Antibody variants against 5-methylcytosine-specific restriction enzyme A

The surface that this antibody covered on 5-methylcytosine-specific restriction enzyme A consisted mostly of strands, bordered by loops and a little helix. It mixed hydrophobic side chains with histidines and charged groups. All structures and changes in binding described here came from computation, not experiment.

Target sequence: MLREGETYKRSKLHDEYGGNRQGGIASCRKSDMILLFTGNSGKEHGYEDGWKSNEIFHYTGEGQVGDMEFKRGNKSIRDHLKDGKEIYLFEQSGDGFVKCLGEMEYNCHQIREGIDRNNHKRNIIVFELHKKPTKK

Starting antibody Fv: VH: QVQLVQSGAEVKKPGSSVKVSCKASGYTFTSFAISWVRQAPGQGLEYLGYIDIVLDYTNYNDKFKGRVTITADKSTSTAYMELSSLRSEDTAVYYCARTPNWLDDPRPVVWGQGTMVTVSS VL: DVVMTQSPLSLPVTLGQPASISCRSSQSKERRYLWLYLYWFQQRPGQSPRRLIYKGSNRDSGVPDRFSGSGSGTDFTLKISRVEAEDVGVYYCMQFDRGQMTFGQGTKLEIK

Modelled complex:
Amino acid sequence: MLREGETYKRSKLHDEYGGNRQGGIASCRKSDMILLFTGNSGKEHGYEDGWKSNEIFHYTGEGQVGDMEFKRGNKSIRDHLKDGKEIYLFEQSGDGFVKCLGEMEYNCHQIREGIDRNNHKRNIIVFELHKKPTKK
Amino acid sequence: QVQLVQSGAEVKKPGSSVKVSCKASGYTFTSFAISWVRQAPGQGLEYLGYIDIVLDYTNYNDKFKGRVTITADKSTSTAYMELSSLRSEDTAVYYCARTPNWLDDPRPVVWGQGTMVTVSS
Amino acid sequence: DVVMTQSPLSLPVTLGQPASISCRSSQSKERRYLWLYLYWFQQRPGQSPRRLIYKGSNRDSGVPDRFSGSGSGTDFTLKISRVEAEDVGVYYCMQFDRGQMTFGQGTKLEIK
């Protein structure tokens, strides 16, 4: 359904699949999906999201104040295989549009020192996601 | 200097439990995970589990699920591994190791000295 | 369950000669990135283990450059270009996958 390289209007993704329309992690209860949106928000936490190889992507977790925790979206990413949910990653593509970067799989996470919205040092969660082969 | 100092050797009867301590010093305790590995006499290394100290998140080897409990006390910089329902096959040297929180982290792995646990009737 | 299979289990080698230790994962070959989550450990006689290689091919601090790790798919290799007397011990591969660490059974390196 969702195709790597295709651009979607974010509002229409949520109309079809559900999930929180705000923030970077949308756990879609009506579908077995988690939608991840990457952008500049990682820099605000002290870590820049990005590809570390053609198939390994680092995605910074959520949490605005204090140490990040395995709750809500962060827990959803970590537990997605156990919960039977698929992860799809998107990057910003302009004015409410996002580009699908592909289906991802949680492999592990890292704890790094970052900052919160108040510029206090804190522990952040950085997920190491493995890109799944593109469907043919 | 980074050190992990483990509790002393123990002799246990089958069916009992053992709790091995691992006191860390020389670094920020919450900056690394603590992993537990054992080695039966003349045998290879076997992973038990790890704890991410700051998140209080544990991951266990499925082989030992239900018998192993890993905990940490931030105030004393000490990690613990408890193994229950001991069998003679659990006779081994038990190691704690400070492992990085990042898979590509170049910071060194530091090992404790090992704790011999002997299970005999 | 992941199984890591090392070969050979015993490796007698002449000083100054190369040594090669193979490690194979039971995981699917379609997960080609698993070799990036491969680690090598050395255990000298009577000592705690020591990490040599992390994340496939990166040498730990203080590890001589005669040690190198490589791999593809589910097949991994530790090479020692010229074996020295201090290299005697048991070598373990370990794969990290989704929070699980699995060691190979070990390869005992001896000087013949």

Residues were numbered sequentially along each chain, with antibody positions marked heavy or light. Each round was ranked by predicted binding against the template, the best design up to that point.

Round 1 made heavy N101F in CDR-H3, where the asparagine lay against target I111. The variant ranked worse. It could not be placed reliably on the target, perhaps because the ring was too bulky for this site.

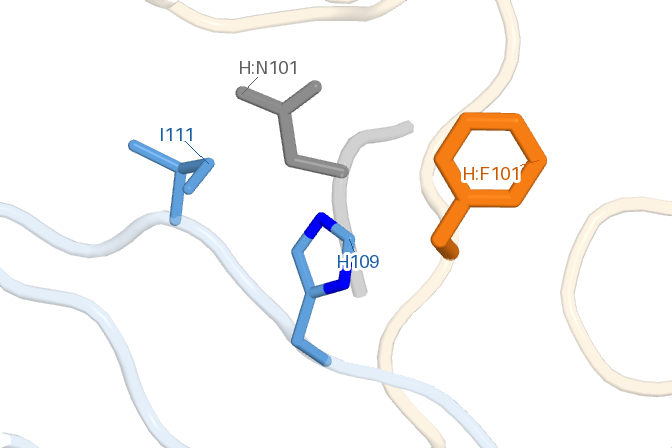
Heavy N101F is overlaid on the earlier pose near target H109 and I111, with the old side chain gray, the new orange and the target blue. These views use one predicted model apiece and draw its polar contacts as dashes; a bond that most other predictions lack is treated as absent in the text.

Round 2 tried light D97F in CDR-L3, replacing an aspartate that grazed target N107. This ranked far better and became the template. The phenylalanine only brushed target N107 and H130, but heavy D52 gained a hydrogen bond to target H109, and light R31 a salt bridge to target E105. Removing a negative charge near an acidic surface may have helped; the ring's own contacts explained little.

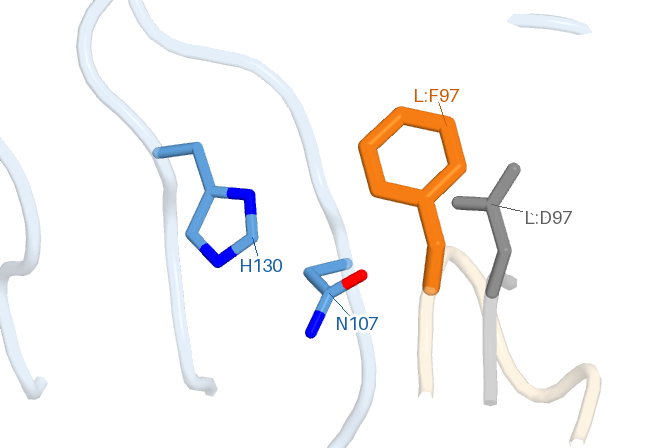
Light D97F is shown with target N107 and H130.

Round 3 combined light E30A/Y33L/R98N. Light E30 skimmed target P133, while light Y33 rested on target E55, I56 and H130, hydrogen-bonding to the histidine. Light R98 touched target L81, paired with E105 and made a backbone hydrogen bond with N107. The combination ranked far worse. No dependable pose emerged, plausibly because aromatic packing and a salt bridge were removed together.

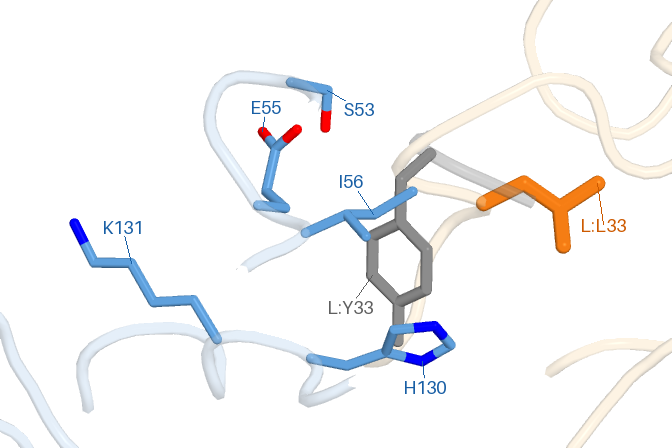
Light Y33L is overlaid on the earlier pose near target E55, I56 and H130.

In round 4, light R31K/F96L/R98Y changed both arginines paired with target E105 and the phenylalanine against target C108. It ranked far worse, and its placement was uncertain. Weaker charge pairing was a possible cause, though no single replacement could be blamed.

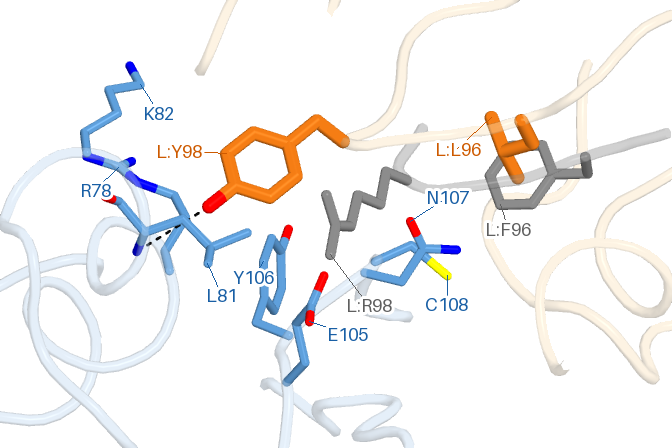
Light R98Y and F96L are shown with target L81, E105, N107 and C108.

Round 5 joined heavy L103F to light Y37F/F96R. Heavy L103 contacted target K52, I56 and E128, and light F96 met target C108. Light Y37 lay on target I56 and hydrogen-bonded to E128 and H130. The result ranked far worse, with no trustworthy pose. Phenylalanine lacks tyrosine's hydroxyl, so lost hydrogen bonds may have contributed.

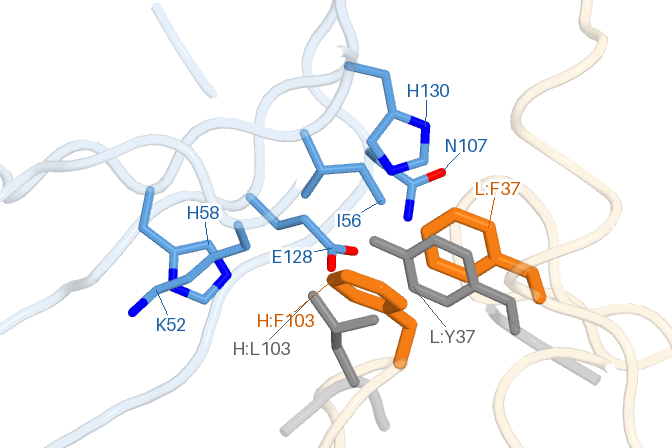
Light Y37F and heavy L103F are shown with target K52, I56, E128 and H130.

Round 6 made heavy Y57Q/L103Y with light Y37N, revisiting two of those sites and changing the CDR-H2 tyrosine against target F70, R78 and H109. This too ranked far worse and gave no settled pose. The smaller amides probably could not cover the surfaces that the rings had.

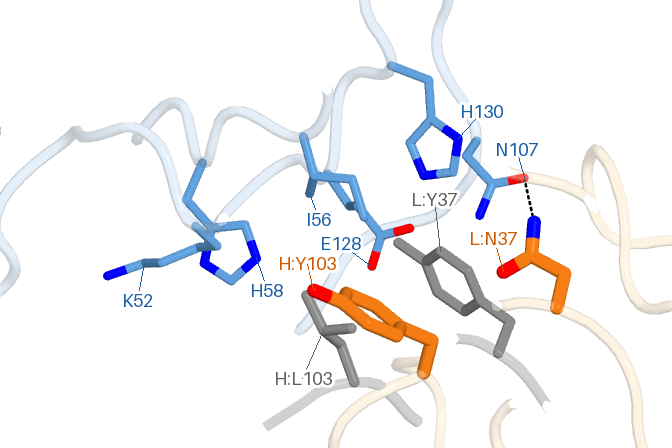
Light Y37N and heavy L103Y are shown with target K52, I56, E128 and H130.

Round 7 introduced light G99D at a glycine in marginal contact with target N107. It ranked better and was carried forward. The aspartate lay against target Y106 and hydrogen-bonded to it, while its backbone bonded to that of target N107. Heavy D52 also settled against target H109, and heavy V54 against target N123. Replacing a flexible glycine may have steadied the loop along the strand.

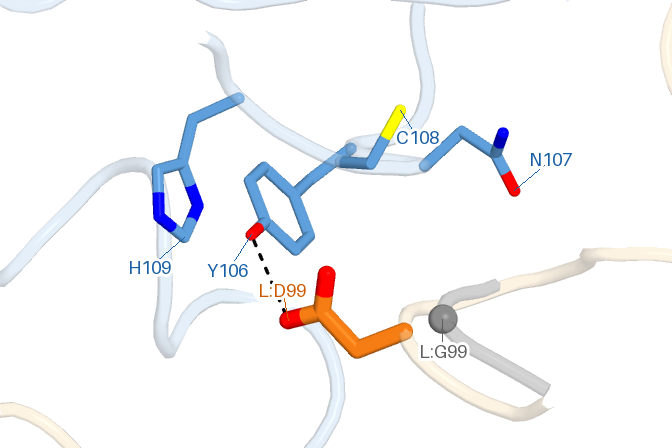
Light G99D is shown beside target Y106 through H109.

Round 8 tested heavy W102R, where the tryptophan had no lasting target contact. The ranking hardly moved, and the template stayed. Arginine reached target Q110 and R112, and heavy D104 gained a salt bridge to the latter. Bringing like charges together, along with packing lost elsewhere, may have offset these gains.

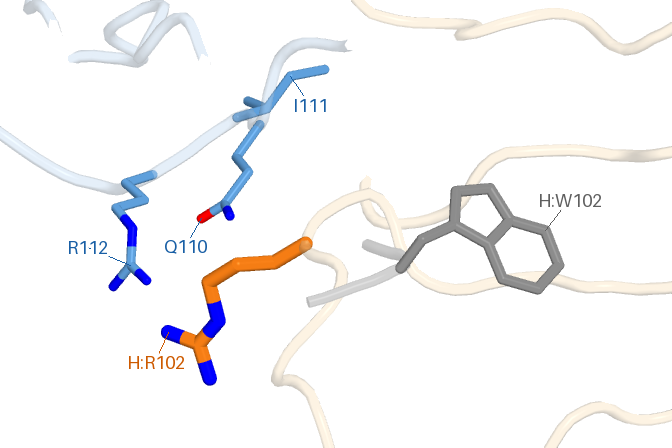
Heavy W102R is shown with target Q110, I111 and R112, with the old binder overlaid on the new pose.

In round 9, heavy D52L replaced the aspartate that touched and hydrogen-bonded to target H109. The design ranked worse. Leucine contacted target I111 instead, while heavy V54 lost its contact there. The new hydrophobic packing apparently did not repay the lost hydrogen bond.

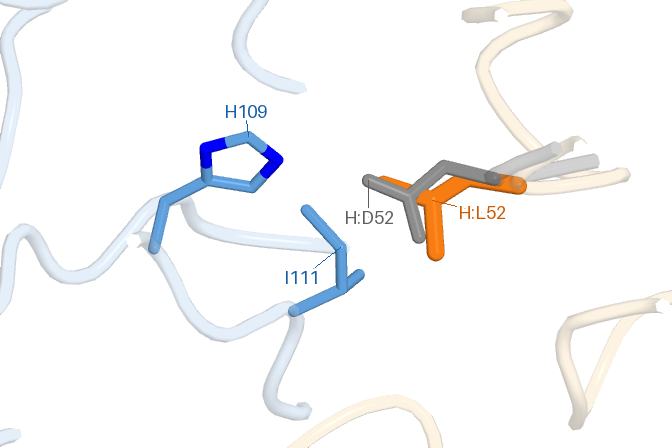
Heavy D52L is shown with target H109 and I111.

Round 10 made light F96P at the ring resting on target C108. It ranked far worse, and the complex could not be modelled with confidence. Proline restricts the backbone and lacks an amide hydrogen, so it may have distorted CDR-L3.

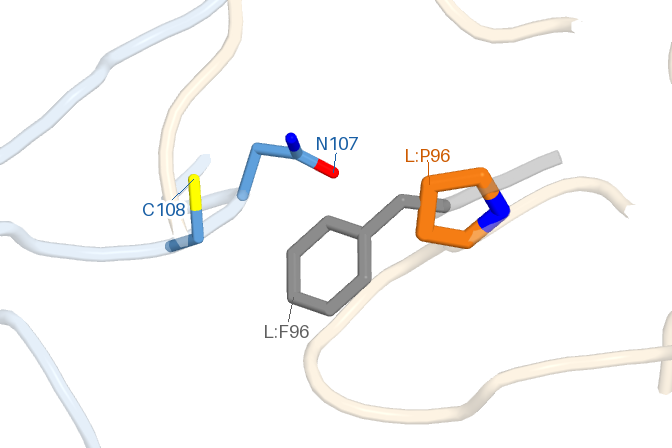
Light F96P is shown with target N107 and C108.

Round 11 tried light F97H/R98N/M101R. The phenylalanine brushed target N107, the arginine engaged target L81, E105 and N107, and the methionine had no consistent partner. This set ranked worse. Light H97 stayed marginal and light R101 found no steady contact, while light N98 kept only a backbone hydrogen bond with target N107. Losing the bridge to target E105, and heavy D52's bond to target H109, probably outweighed a new bridge from light K55 to target E128.

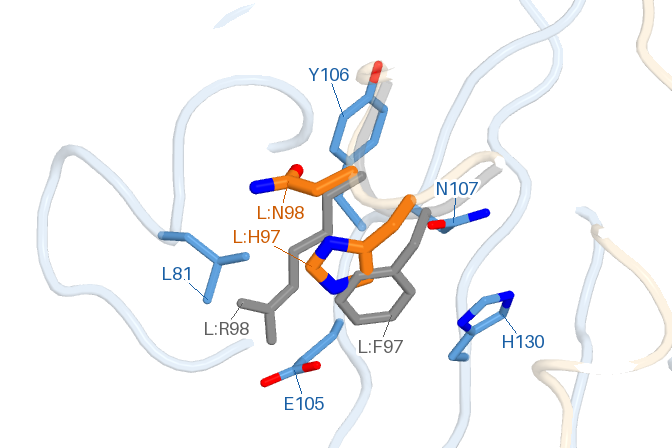
Light R98N and F97H are shown with target L81, E105, N107 and H130.

Round 12 paired heavy D104G with light Y33V/Y37F. The aspartate only skirted target K52, H58, Q110 and R112. Both tyrosines lay on target I56 and H130, with light Y37 hydrogen-bonded to target E128 and H130. The variant ranked far worse and lacked a reliable pose. Loss of a ring and of hydroxyl bonding seemed a likely cause, though added flexibility from glycine could also have mattered.

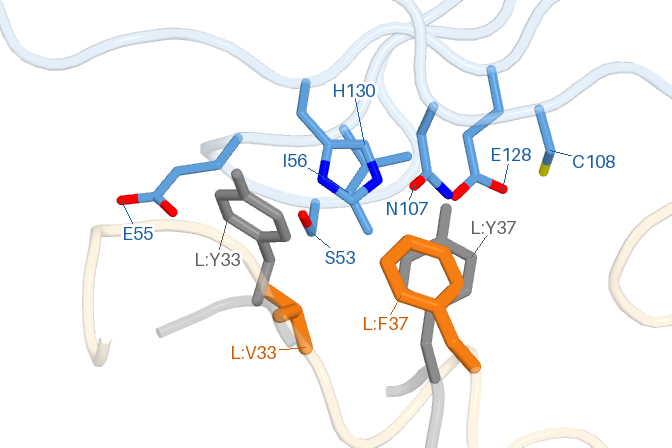
Light Y37F and Y33V are shown with target E55, I56, E128 and H130.

Round 13 combined heavy D52I/W102R with light F96I. The aspartate had bonded to target H109, the tryptophan had no stable contact, and the phenylalanine had met target C108. The design ranked far better and became the template. Heavy I52 lay against target I111, and heavy R102 against target R112 despite their like charges. Light I96 kept contact with target C108 and added a backbone hydrogen bond with N107.

Nearby, heavy Y50 now hydrogen-bonded to target H109, heavy N101 paired backbones with target I111, and heavy L55 traded target F70 and I125 for D67. The new partner for target H109 may explain why losing the aspartate was tolerated here, unlike in round 9. The gain could be credited only to the set.

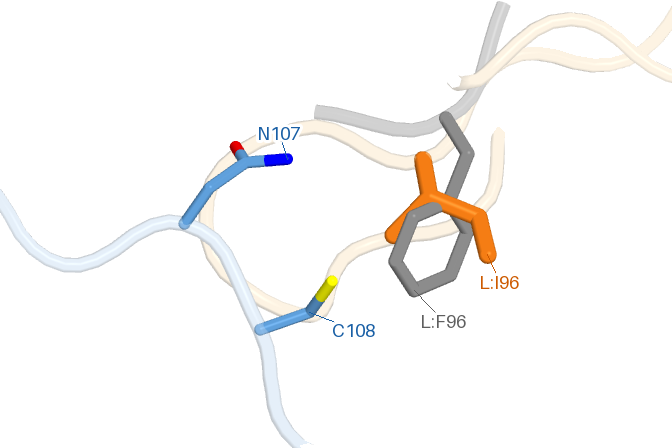
Light F96I is shown with target N107 and C108.

Round 14 made heavy I52A/N101H with light E30L. Both heavy residues rested on target I111, and the glutamate grazed target P133. It ranked far worse. Alanine scarcely reached target I111, histidine kept the asparagine's contacts, and leucine only skimmed target E105 and P133. Light Y33 and I96 lost backbone hydrogen bonds. Reduced packing at heavy 52 or ring bulk at heavy 101 may have shifted the fit.

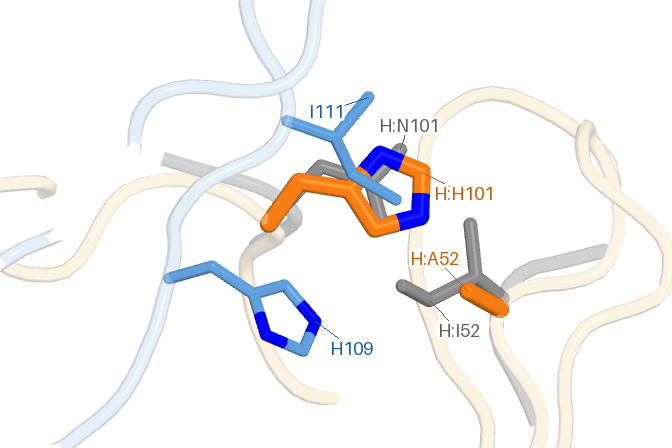
Heavy N101H and I52A are shown with target H109 and I111.

Round 15 tested heavy N101L alone, where asparagine touched target I111 and bonded to its backbone. It ranked about the same and was not kept. Leucine preserved both interactions, suggesting that the side-chain amide was dispensable when size stayed similar.

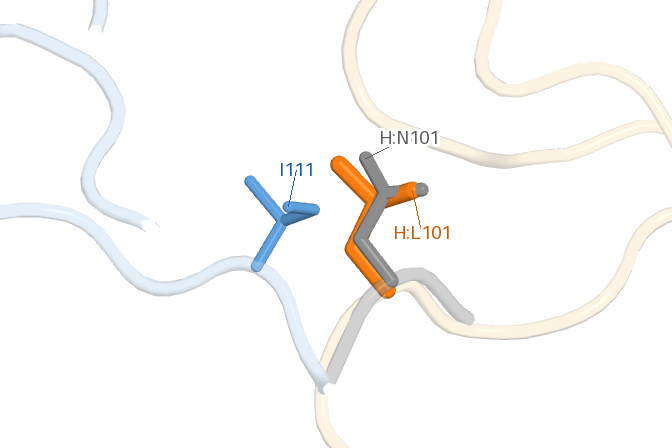
Heavy N101L is shown with target I111.

In round 16, light R31H replaced an arginine bridged to target E105. The ranking was essentially unchanged, so the template stood. Histidine merely brushed target H130, while heavy Y57 gained a hydrogen bond to target R78 and light Y33 a contact with target N107. These may have compensated, or the bridge may have mattered little.

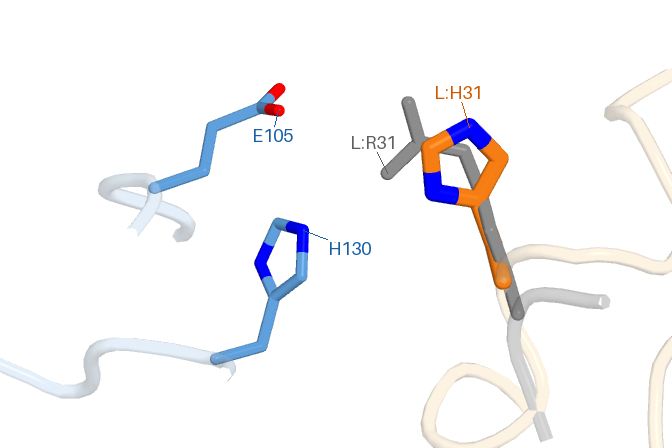
Light R31H is shown with target E105 and H130.

Round 17 made light R31Q at the same partner of target E105. It ranked level with the template and was not adopted. Glutamine only grazed target H130, and light R32 lost its packing against target E55. The bridge from light R31 appeared expendable, perhaps because light R98 also paired with target E105.

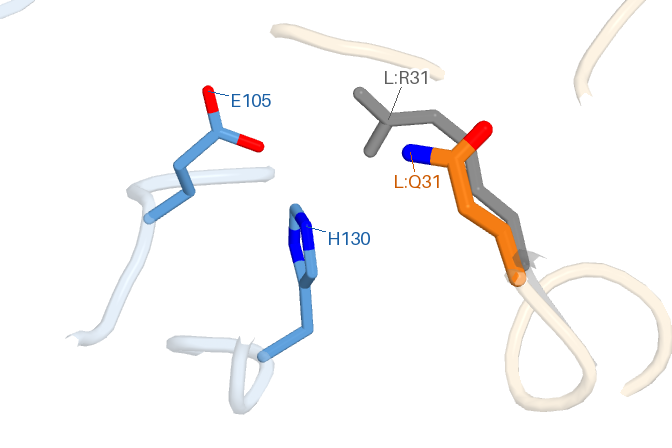
Light R31Q is shown with target E105 and H130.

The best design came from round 13 and carried heavy D52I/W102R with light F96I/D97F/G99D. It ranked far better than the start in predicted binding, and its interface was modelled with confidence.

Final antibody Fv: VH: QVQLVQSGAEVKKPGSSVKVSCKASGYTFTSFAISWVRQAPGQGLEYLGYIIIVLDYTNYNDKFKGRVTITADKSTSTAYMELSSLRSEDTAVYYCARTPNRLDDPRPVVWGQGTMVTVSS VL: DVVMTQSPLSLPVTLGQPASISCRSSQSKERRYLWLYLYWFQQRPGQSPRRLIYKGSNRDSGVPDRFSGSGSGTDFTLKISRVEAEDVGVYYCMQIFRDQMTFGQGTKLEIK

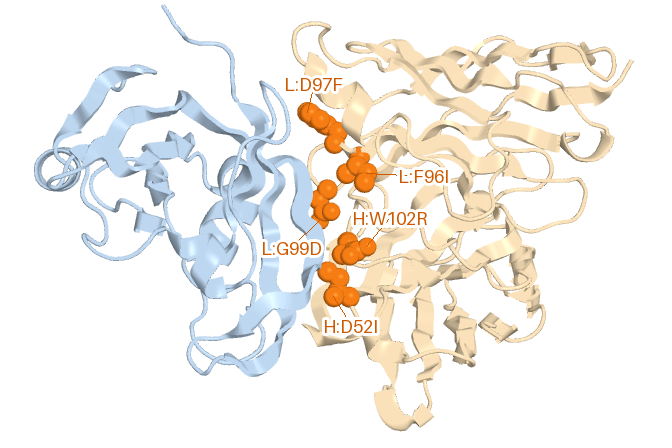
The final complex is shown with the target pale blue, the binder pale orange and side chains that differ from the start as orange spheres.

Overall, the predictions favored a binder that followed the target strand from Y106 to R112 with backbone hydrogen bonds and close packing. In CDR-L3, that meant isoleucine at light 96, phenylalanine at 97, arginine at 98 facing target E105, and aspartate at 99. Only the gains at light 97 and 99 were isolated. Around target I111, the favored arrangement had isoleucine at heavy 52 and asparagine or leucine at heavy 101, with a hydrogen-bond partner retained for target H109.

The predictions also favored keeping light Y33 and Y37 over target I56, E128 and H130, and heavy Y57 by target F70, although these tyrosines, like light R98, were changed only in combinations. Light 31 and heavy 102 tolerated the single replacements tried. The choices to avoid were proline at light 96, a bulky ring at heavy 101, leucine alone in place of heavy D52, and combinations that shrank heavy I52 or removed the interface tyrosines or light R98.